# Building a Minibinder for a 3-Dehydroquinate Synthase Domain, One Mutation at a Time

The target is the C-terminal domain-containing protein of 3-dehydroquinate synthase from a Deltaproteobacteria bacterium, an enzyme family of the shikimate pathway. The site poses a mixed chemical problem. Greasy side chains lie beside arginines and histidines, with acidic residues close by, so a binder must bury nonpolar surface while also answering charges of both signs. The binder here is a 94-residue minibinder.

Every structure here is a computed model, and every effect on binding is a prediction drawn from such models, not a measurement.

Target sequence: MGCETKALIVSEDELDRGKRALVNLGHTFAHAFETHAGFGLFPHGLAVAVGLIAACDLSARIRVCEEGLAVRVRRHILDAGMPTDLGNLSGETHWDKEAIYSSMLHDKKTVNGQINFVLMREIGEPFVCSEVPQQLVFETLEKLGAV

Starting design: SPPNFRPAPNFSFLPPEARARVEKTVRKARRELEKDPDVASVTVKALRSDDGLPAAALTARDANGNAILALVIEFDENGDPEEVFFFDFRPPPQ

Predicted starting complex, target first:
């Protein structure tokens, strides 16, 4: 029987697992948003919120996680009062998808000319993915309001 | 298709036993968030799905009022936790 009944559930272990799962998720996106717009234009936490949504959307696009999980993550971030797209992150910034992608390439986190993303298979299962097609990154950025 | 959660005023839409379980879990979750030294306050939103399932969204804010942590717990019809989403909006640790 593989069915897991979570005991009373906000155990310290389950909360810690969730924390680890999301700590680095979306970091590549968040840093690129800040670099593109100019550091200090908005609080870092707002960039992290949009970056998390981007990482989950990209994870669904490359088919490593269920699309439903990405939708739920976005909804929960919205309910926490955080921005869920680039326009709400900064309405005064021109969000050019090619410029954002270029800033990711110039980040010291590239390996062999490829961007390292932290993506998610399911809650608590992050992984580093370096072979993400540019077109799928553009689709994620466009969904968030980049042009 | 994922559940669609909407605001509810409280958990009174639940049977008393499920409500008690949800509220106990929420109190524990609040205490866990309050252990973080950057947390100055925690607010709780009750949520209800189209199917009548409960969720709780806890938002922790720093002394400036900025949301820094969020914890969302989705419950089953018995008031037992089904999934937990934890968001940390602060810079990654060192």
């Amino acid at each position: 029987m593989g069915c897991e009944t979570k005991a009373l559930i906000v155990s310290e272990d389950e909360l810690d697992r969730g924390k680890r799962a999301l700590v680095n998720l979306g970091h590549t996106f968040a840093h690129a948003f800040e670099t593109h717009a100019g550091f200090g234009l908005f609080p870092h936490g707002l960039a992290v919120a949009v970056g998390l949504i981007a990482a989950c959307d990209l994870s669904a696009r490359i088919r490593v996680c269920e699309e439903g999980l990405a939708v739920r993550v976005r909804r929960h971030i919205l309910d926490a009062g955080m921005p869920t797209d680039l326009g709400n992150l900064s309405g005064e910034t021109h969000w050019d998808k090619e410029a954002i992608y270029s800033s990711m390439l110039h980040d010291k986190k590239t390996v062999n000319g490829q961007i390292n993303f932290v993506l998610m298979r399911e809650i608590g299962e992050p992984f580093v993915c370096s072979e993400v097609p540019q077109q799928l990154v553009f689709e994620t950025l466009e969904k968030l309001g980049a042009v | 298709s994922p559940p669609n959660f909407r605001p509810a005023p409280n958990f009174s839409f639940l049977p008393p036993e499920a409500r008690a379980r949800v509220e106990k879990t929420v109190r524990k979750a609040r205490r866990e968030l309050e252990k973080d030294p950057d947390v100055a306050s925690v607010t709780v939103k009750a949520l209800r799905s189209d199917d009548g399932l409960p969720a709780a969204a806890l938002t922790a804010r720093d002394a400036n009022g900025n949301a820094i942590l969020a914890l969302v717990i989705e419950f089953d019809e018995n008031g037992d936790p089904e999934e937990v989403f934890f968001f940390d909006f602060r810079p990654p640790p060192q």

At each step, mutations are made in the best design so far, called the template. A variant predicted to bind better becomes the next template; otherwise the template stays as it is.

## P81S and E82D

Q: P81 sits in a loop and E82 begins strand 4 of the binder. What happens when P81S adds a small polar group and E82D shortens an acid?

A: The pair is predicted to bind about as well as the template, which stays unchanged. Both original residues only graze the target's K6. S81 gains a hydrogen bond to the target's E14, while D82 has no lasting contact. One new polar contact, probably at the margin, seems to change little.

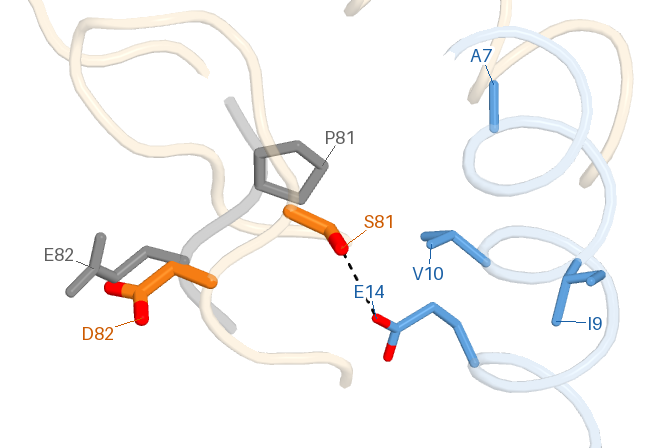
Close-up of P81S and E82D, with the old side chains gray, the new ones orange and target residues A7, I9, V10 and E14 blue. These views use one predicted model apiece and draw its polar contacts as dashes; the text follows the consensus of the predictions, so the two can differ.

## F87Y

Q: F87 lies in strand 4. What does F87Y do, keeping the aromatic ring but adding a hydroxyl?

A: This mutation is predicted to bind better, and Y87 enters the template. F87 rests against the target's V73, H76 and I77. Y87 keeps H76 and I77, adds L22 and L52, and forms a hydrogen bond to H76. The likely benefit is an aromatic ring that also satisfies a polar neighbor, although the whole pose shifts and several contacts elsewhere change too.

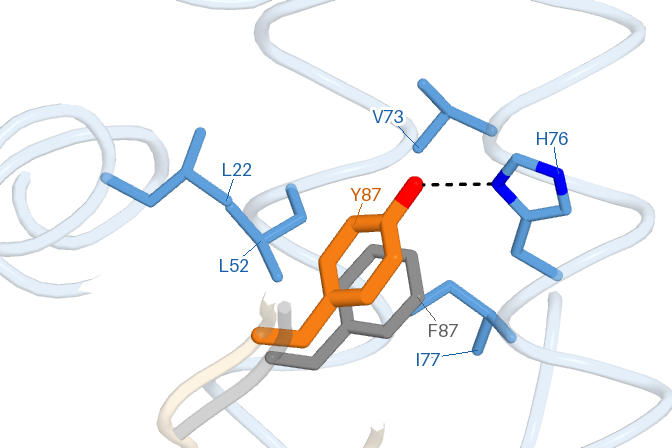
Close-up of F87Y, with target residues L22, L52, V73, H76 and I77 drawn.

## A67D

Q: A67 is a small nonpolar residue in a loop. How does the design respond to A67D, which puts a negative charge there?

A: It is expected to hurt badly, so A67 remains. In the template, A67 sits against the target's M82. With D67 the model no longer settles on a trustworthy placement, so there are no new contacts to interpret. A charge facing nonpolar M82 is a plausible cause.

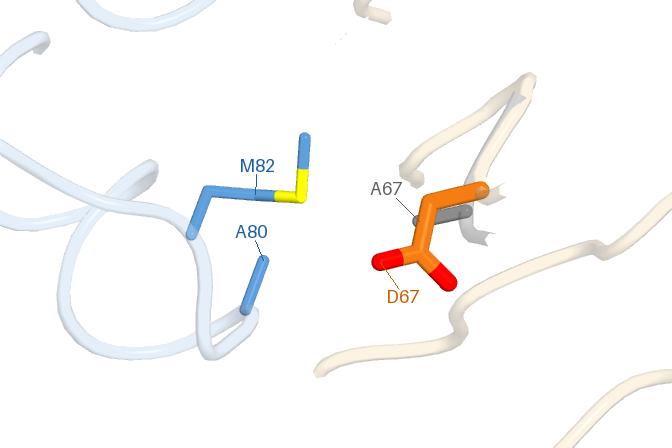
Close-up of A67D, with target residues A80 and M82 drawn.

## A29H and A67V

Q: A29H puts a larger, polar ring on helix 1, and A67V enlarges a nonpolar side chain in the loop. What do they do together?

A: Together they are predicted to bind better, and both are carried forward. A29 only brushes the target's V10, whereas H29 lies against L15. V67 keeps the contact with M82 that A67 had. The pose also shifts, with K28 of the binder forming a salt bridge to E12 and F89 reaching V48. Extra side-chain bulk may help, but the two contributions can't be separated.

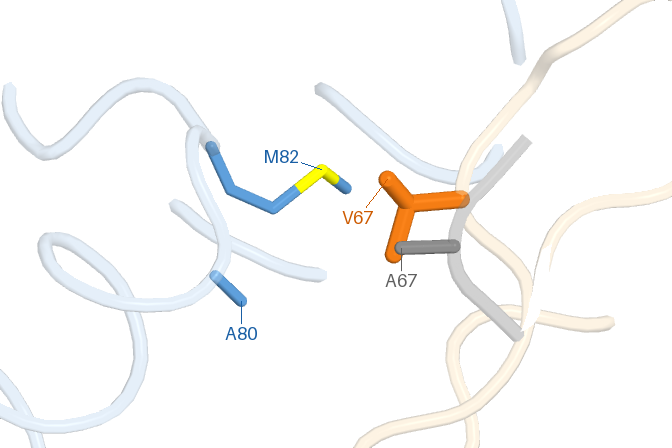
Close-up of A67V, with target residues A80 and M82 drawn.

## K45P

Q: K45 is in strand 1. What follows from K45P, which replaces a long, charged side chain with a rigid, nonpolar one?

A: The variant is predicted to bind worse, and K45 stays. The lysine side chain hydrogen-bonds to the backbone of the target's D79; P45 makes no lasting contact. Proline's side chain can't form that bond, which probably accounts for at least part of the loss.

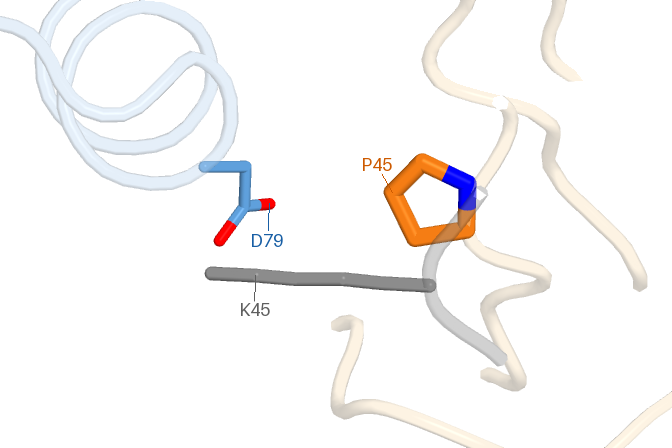
Close-up of K45P, with target residue D79 drawn.

## F5H and P93A

Q: F5 and P93 sit in loops near the two ends of the binder. What is the effect of F5H, a more polar ring, with P93A, a smaller side chain?

A: No real change is predicted, and neither mutation is kept. F5 offers a backbone hydrogen bond to the target's R75. H5 instead leans on R75 and D79 and hydrogen-bonds to D79. Position 93 has no lasting contact before or after. The pose moves, and the salt bridge from K28 to E12 disappears, so gains and losses may roughly cancel.

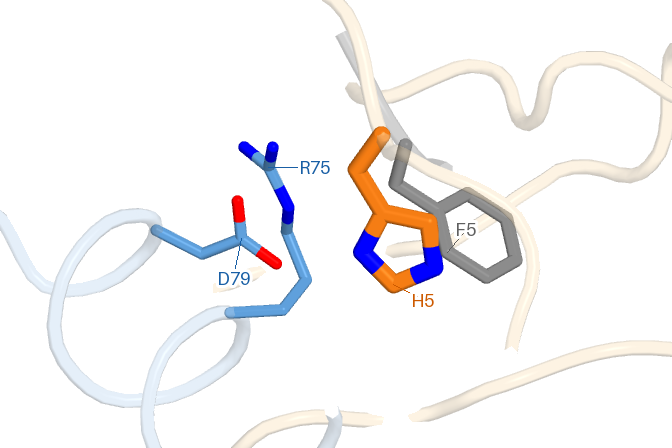
Close-up of F5H, with the old binder laid onto the new pose and target residues R75 and D79 drawn.

## E74R and P92A

Q: E74 is in strand 3 and P92 in the loop after strand 4. What do E74R, a reversal of charge, and P92A, a trim, do together?

A: The pair is expected to hurt, so the template keeps E74 and P92. E74 forms a salt bridge with the target's R72 and a hydrogen bond to H76. R74 instead places like charge near R72, the probable main problem. P92A gives up only a faint touch on N24, but its share of the loss isn't isolated.

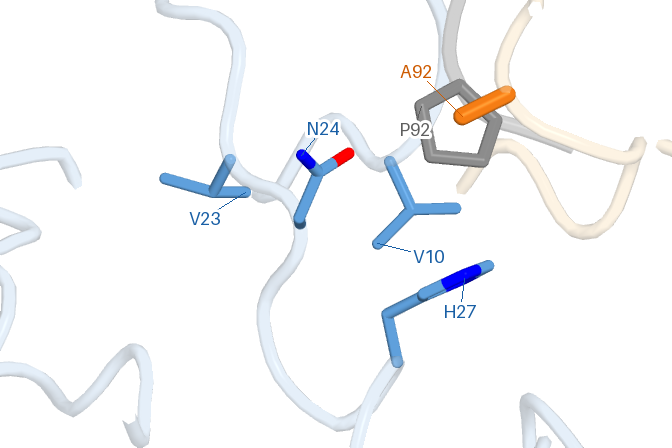
Close-up of P92A, with target residues V10, V23, N24 and H27 drawn.

## F85R

Q: F85 is another aromatic residue in strand 4. What does F85R do, exchanging the ring for a long, positive side chain?

A: It is predicted to bind far worse, and F85 is retained. The phenylalanine lies against the target's R72, H76 and I123. With R85 the model finds no reliable placement. A positive charge beside R72, in a spot that had held a greasy ring, is a reasonable suspect.

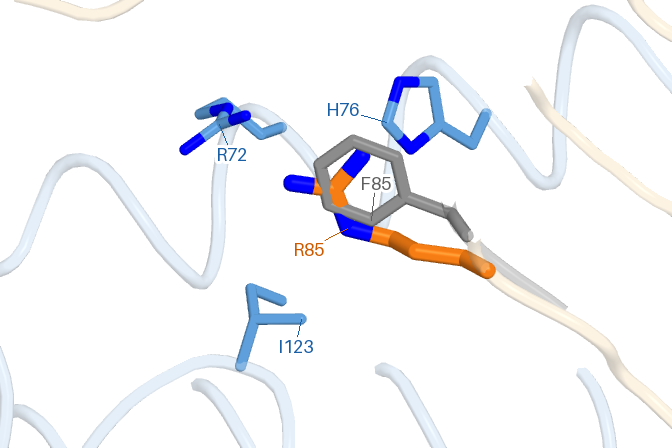
Close-up of F85R, with target residues R72, H76 and I123 drawn.

## E82F

Q: Back at the start of strand 4, what does E82F do, swapping an acid for a large aromatic ring?

A: The prediction is essentially level with the template, which keeps E82. The glutamate makes only slight contact with the target's A7, and F82 makes none that lasts. With so little contact at stake, the identity of this side chain may matter little.

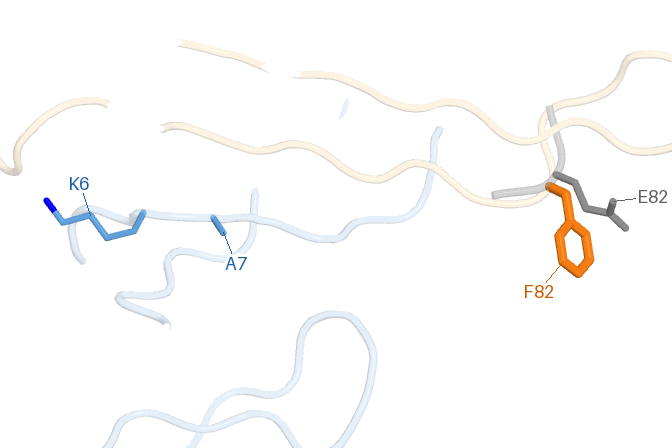
Close-up of E82F, with target residues K6 and A7 drawn.

## E82S

Q: What if the same residue becomes small and polar, through E82S?

A: Again the predicted binding is about equal, and E82 stays. S82 has no lasting contact with the target. Two contacts elsewhere vanish, the K28 salt bridge to E12 and the E74 hydrogen bond to H76, yet the prediction hardly moves. The contacts don't explain why those losses cost so little.

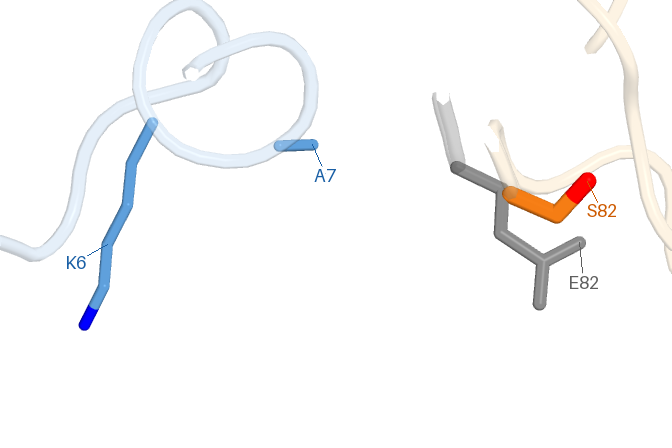
Close-up of E82S, with target residues K6 and A7 drawn.

## D88M

Q: D88 ends strand 4. What does D88M do, replacing a charged side chain with a flexible, nonpolar one?

A: This mutation is predicted to bind far worse, and D88 is kept. D88 has only light contact with the target's V23 and V48, so methionine might look suitable beside them. Instead, the model loses any dependable placement. The contacts don't explain so large a drop.

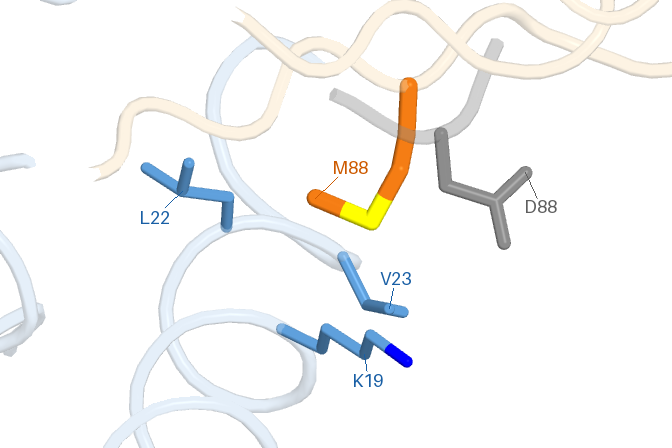
Close-up of D88M, with the variant laid onto the earlier design's pose and target residues K19, L22 and V23 drawn.

## F86Y

Q: F86 is also in strand 4. Does F86Y, the same kind of change as F87Y, have an effect here?

A: It is predicted to make no real difference, and F86 remains. F86 rests on the target's K19, while Y86 rests on L8. The ring trades one neighbor for another, and the added hydroxyl gains no hydrogen bond to the target, which may be why nothing improves.

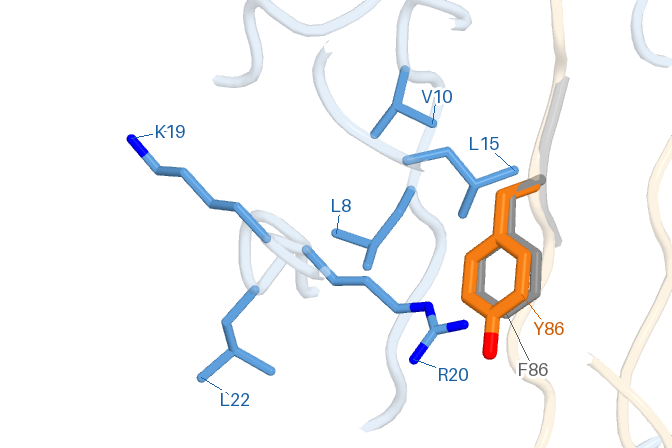
Close-up of F86Y, with target residues L8, V10, L15, K19, R20 and L22 drawn.

## E32R and V72F

Q: E32R reverses a charge on helix 1, and V72F places a larger, aromatic side chain in strand 3. What do they do together?

A: They are predicted to bind better as a pair, and both join the template. E32 has no lasting contact, whereas R32 forms salt bridges with the target's E12 and D16 and lies along L15. F72 keeps V72's contact with H76. Opposite charges on helix 1 are a likely help, but the pose shifts and neither mutation is tested alone.

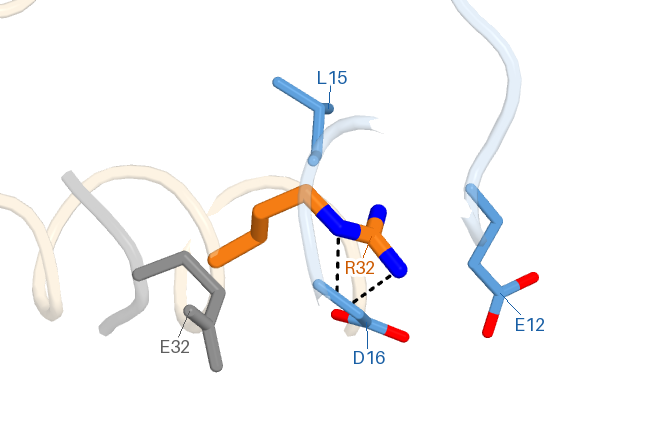
Close-up of E32R, with target residues E12, L15 and D16 drawn.

## L47R

Q: L47 is in strand 1. What does L47R do, putting a long, positive side chain in place of a nonpolar one?

A: L47R is expected to help, and R47 enters the template. L47 just grazes the target's D79; R47 forms a salt bridge with it. Pairing opposite charges is the simplest explanation. The pose also shifts around R75, where P2 gains a backbone hydrogen bond and N4 exchanges its hydrogen bond for packing.

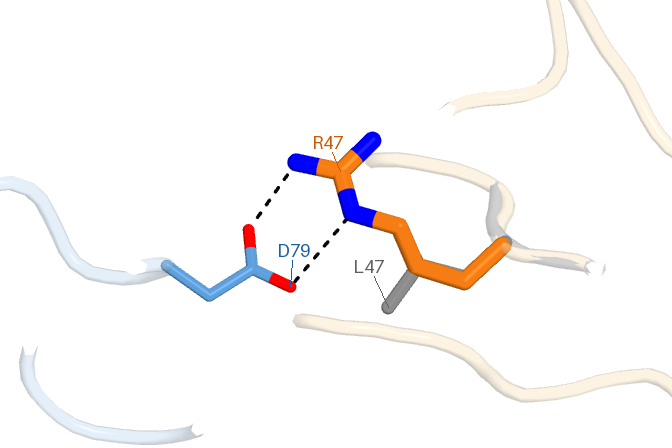
Close-up of L47R, with the old binder laid onto the new pose and target residue D79 drawn.

## F89S

Q: F89 is in the loop just after strand 4. What does F89S do, shrinking an aromatic ring to a small polar group?

A: The variant is predicted to bind far worse, and F89 stays. The phenylalanine fills a largely nonpolar patch of the target: G45, V48, A49, L52 and M82. With S89 no credible placement emerges. Serine is too small and polar to replace that buried greasy surface, a likely reason for the drop.

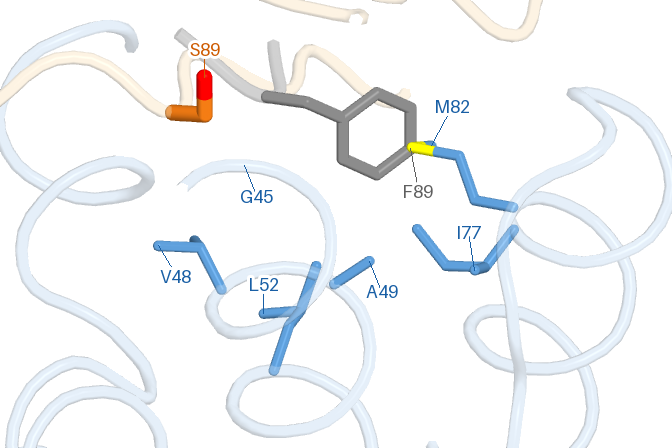
Close-up of F89S, with target residues G45, V48, A49, L52, I77 and M82 drawn.

## E82G

Q: What does E82G do, removing the side chain at position 82 altogether?

A: It is predicted to bind about as well as the template, which still keeps E82. E82 grazes the target's C3, and G82 grazes E12. The pose shifts, K28 gains salt bridges with E12 and D16, and R32 reaches L15. Why these gains bring no predicted benefit isn't clear from the contacts.

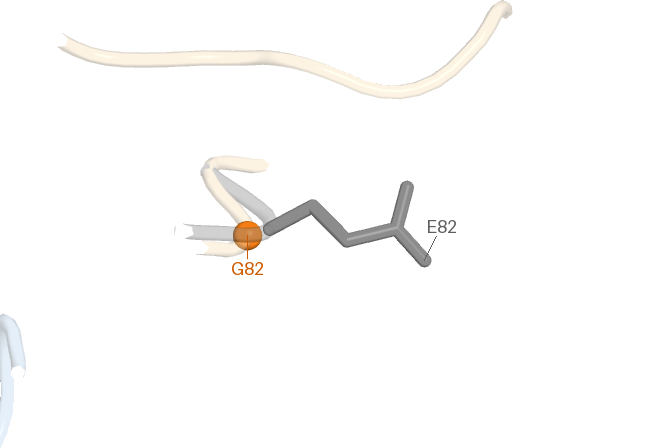
Close-up of E82G, with the old binder laid onto the new pose and no target residue near enough to be drawn.

## Y87R and R90F

Q: Y87R brings a positive charge to strand 4, while R90F removes one from the following loop. What is their joint effect?

A: Together they are expected to hurt severely, so Y87 and R90 stay. Y87 rests on the target's V73 and H76 and hydrogen-bonds to H76; R90 only skims H27 and H44. The model has no dependable placement for the pair. Losing the tyrosine's contacts is the more likely cause, though the two mutations aren't separated.

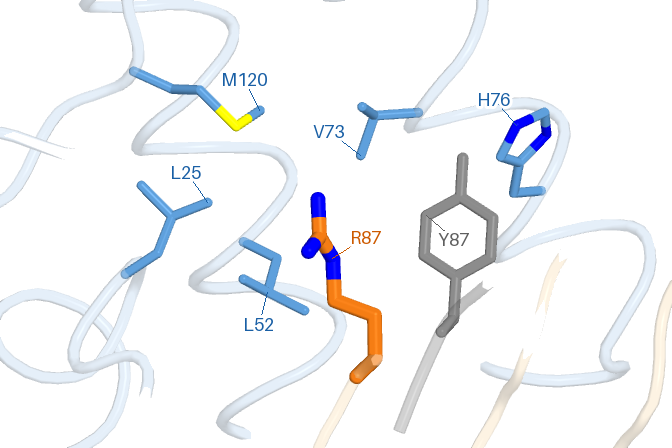
Close-up of Y87R, with target residues L25, L52, V73, H76 and M120 drawn.

## K45E

Q: Returning to strand 1, what does K45E do, reversing the charge at that position?

A: It is predicted to bind worse, and K45 is kept. K45 now touches the target's D79 only lightly, and E45 makes no lasting contact. Like charges near D79 may be part of the problem. The pose also shifts, losing P2's backbone hydrogen bond to R75 and N4's packing there, despite new contacts from R32, F72 and F86.

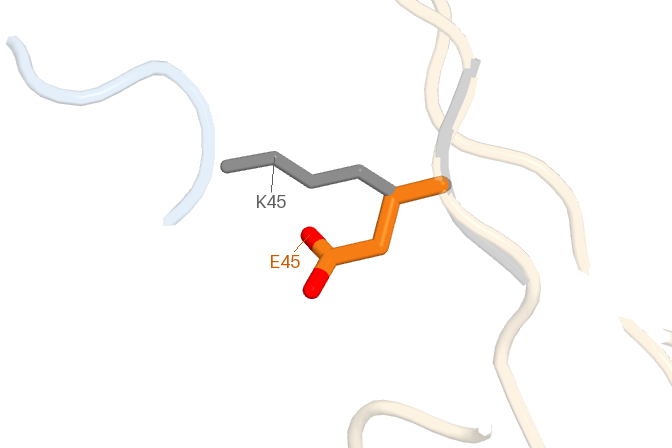
Close-up of K45E, with the old binder laid onto the new pose and no target residue near enough to be drawn.

## The final design

The best design is the template formed at L47R. It carries F87Y, A29H, A67V, E32R, V72F and L47R, and is predicted to bind far better than the starting design.

Final design: SPPNFRPAPNFSFLPPEARARVEKTVRKHRRRLEKDPDVASVTVKARRSDDGLPAAALTARDANGNVILALFIEFDENGDPEEVFFYDFRPPPQ

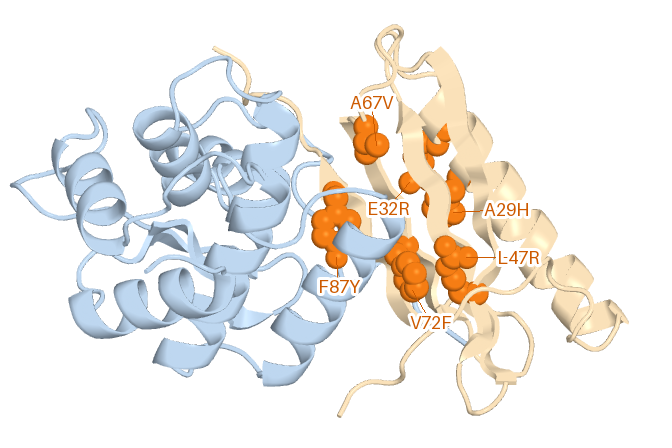
The whole final complex, with the target pale blue, the binder pale orange and the side chains that differ from the start shown as orange spheres.

## What this target wants from a binder

The predictions favor a nonpolar and aromatic core. F89 fills the patch around G45, V48, A49, L52 and M82, and serine there is strongly disfavored. F85 lies against A7, R72, H76 and I123, where arginine does badly. At position 87, tyrosine is preferred over phenylalanine, combining packing with a hydrogen bond to H76. Arginine there fails, though only in company with R90F. Position 67 faces M82 and rejects aspartate; valine looks suitable, but it arrived with A29H.

Around that core, charges should be matched. E74 and E83 both form salt bridges with the target's R72, and the one variant with arginine at 74, which also carried P92A, is predicted to be worse. On the other side, R47 pairs with D79, and position 45 favors lysine over proline or glutamate. R32 and F72 came in together, so their separate worth is unknown, and R32 has no lasting contact in the final model.

Some positions are forgiving. Position 82 accepts aspartate, phenylalanine, serine or glycine with little predicted change, and 86 takes phenylalanine or tyrosine. Position 88 is a caution: D88 barely meets the target, yet methionine there is strongly disfavored. Light contact alone doesn't make a residue safe to change.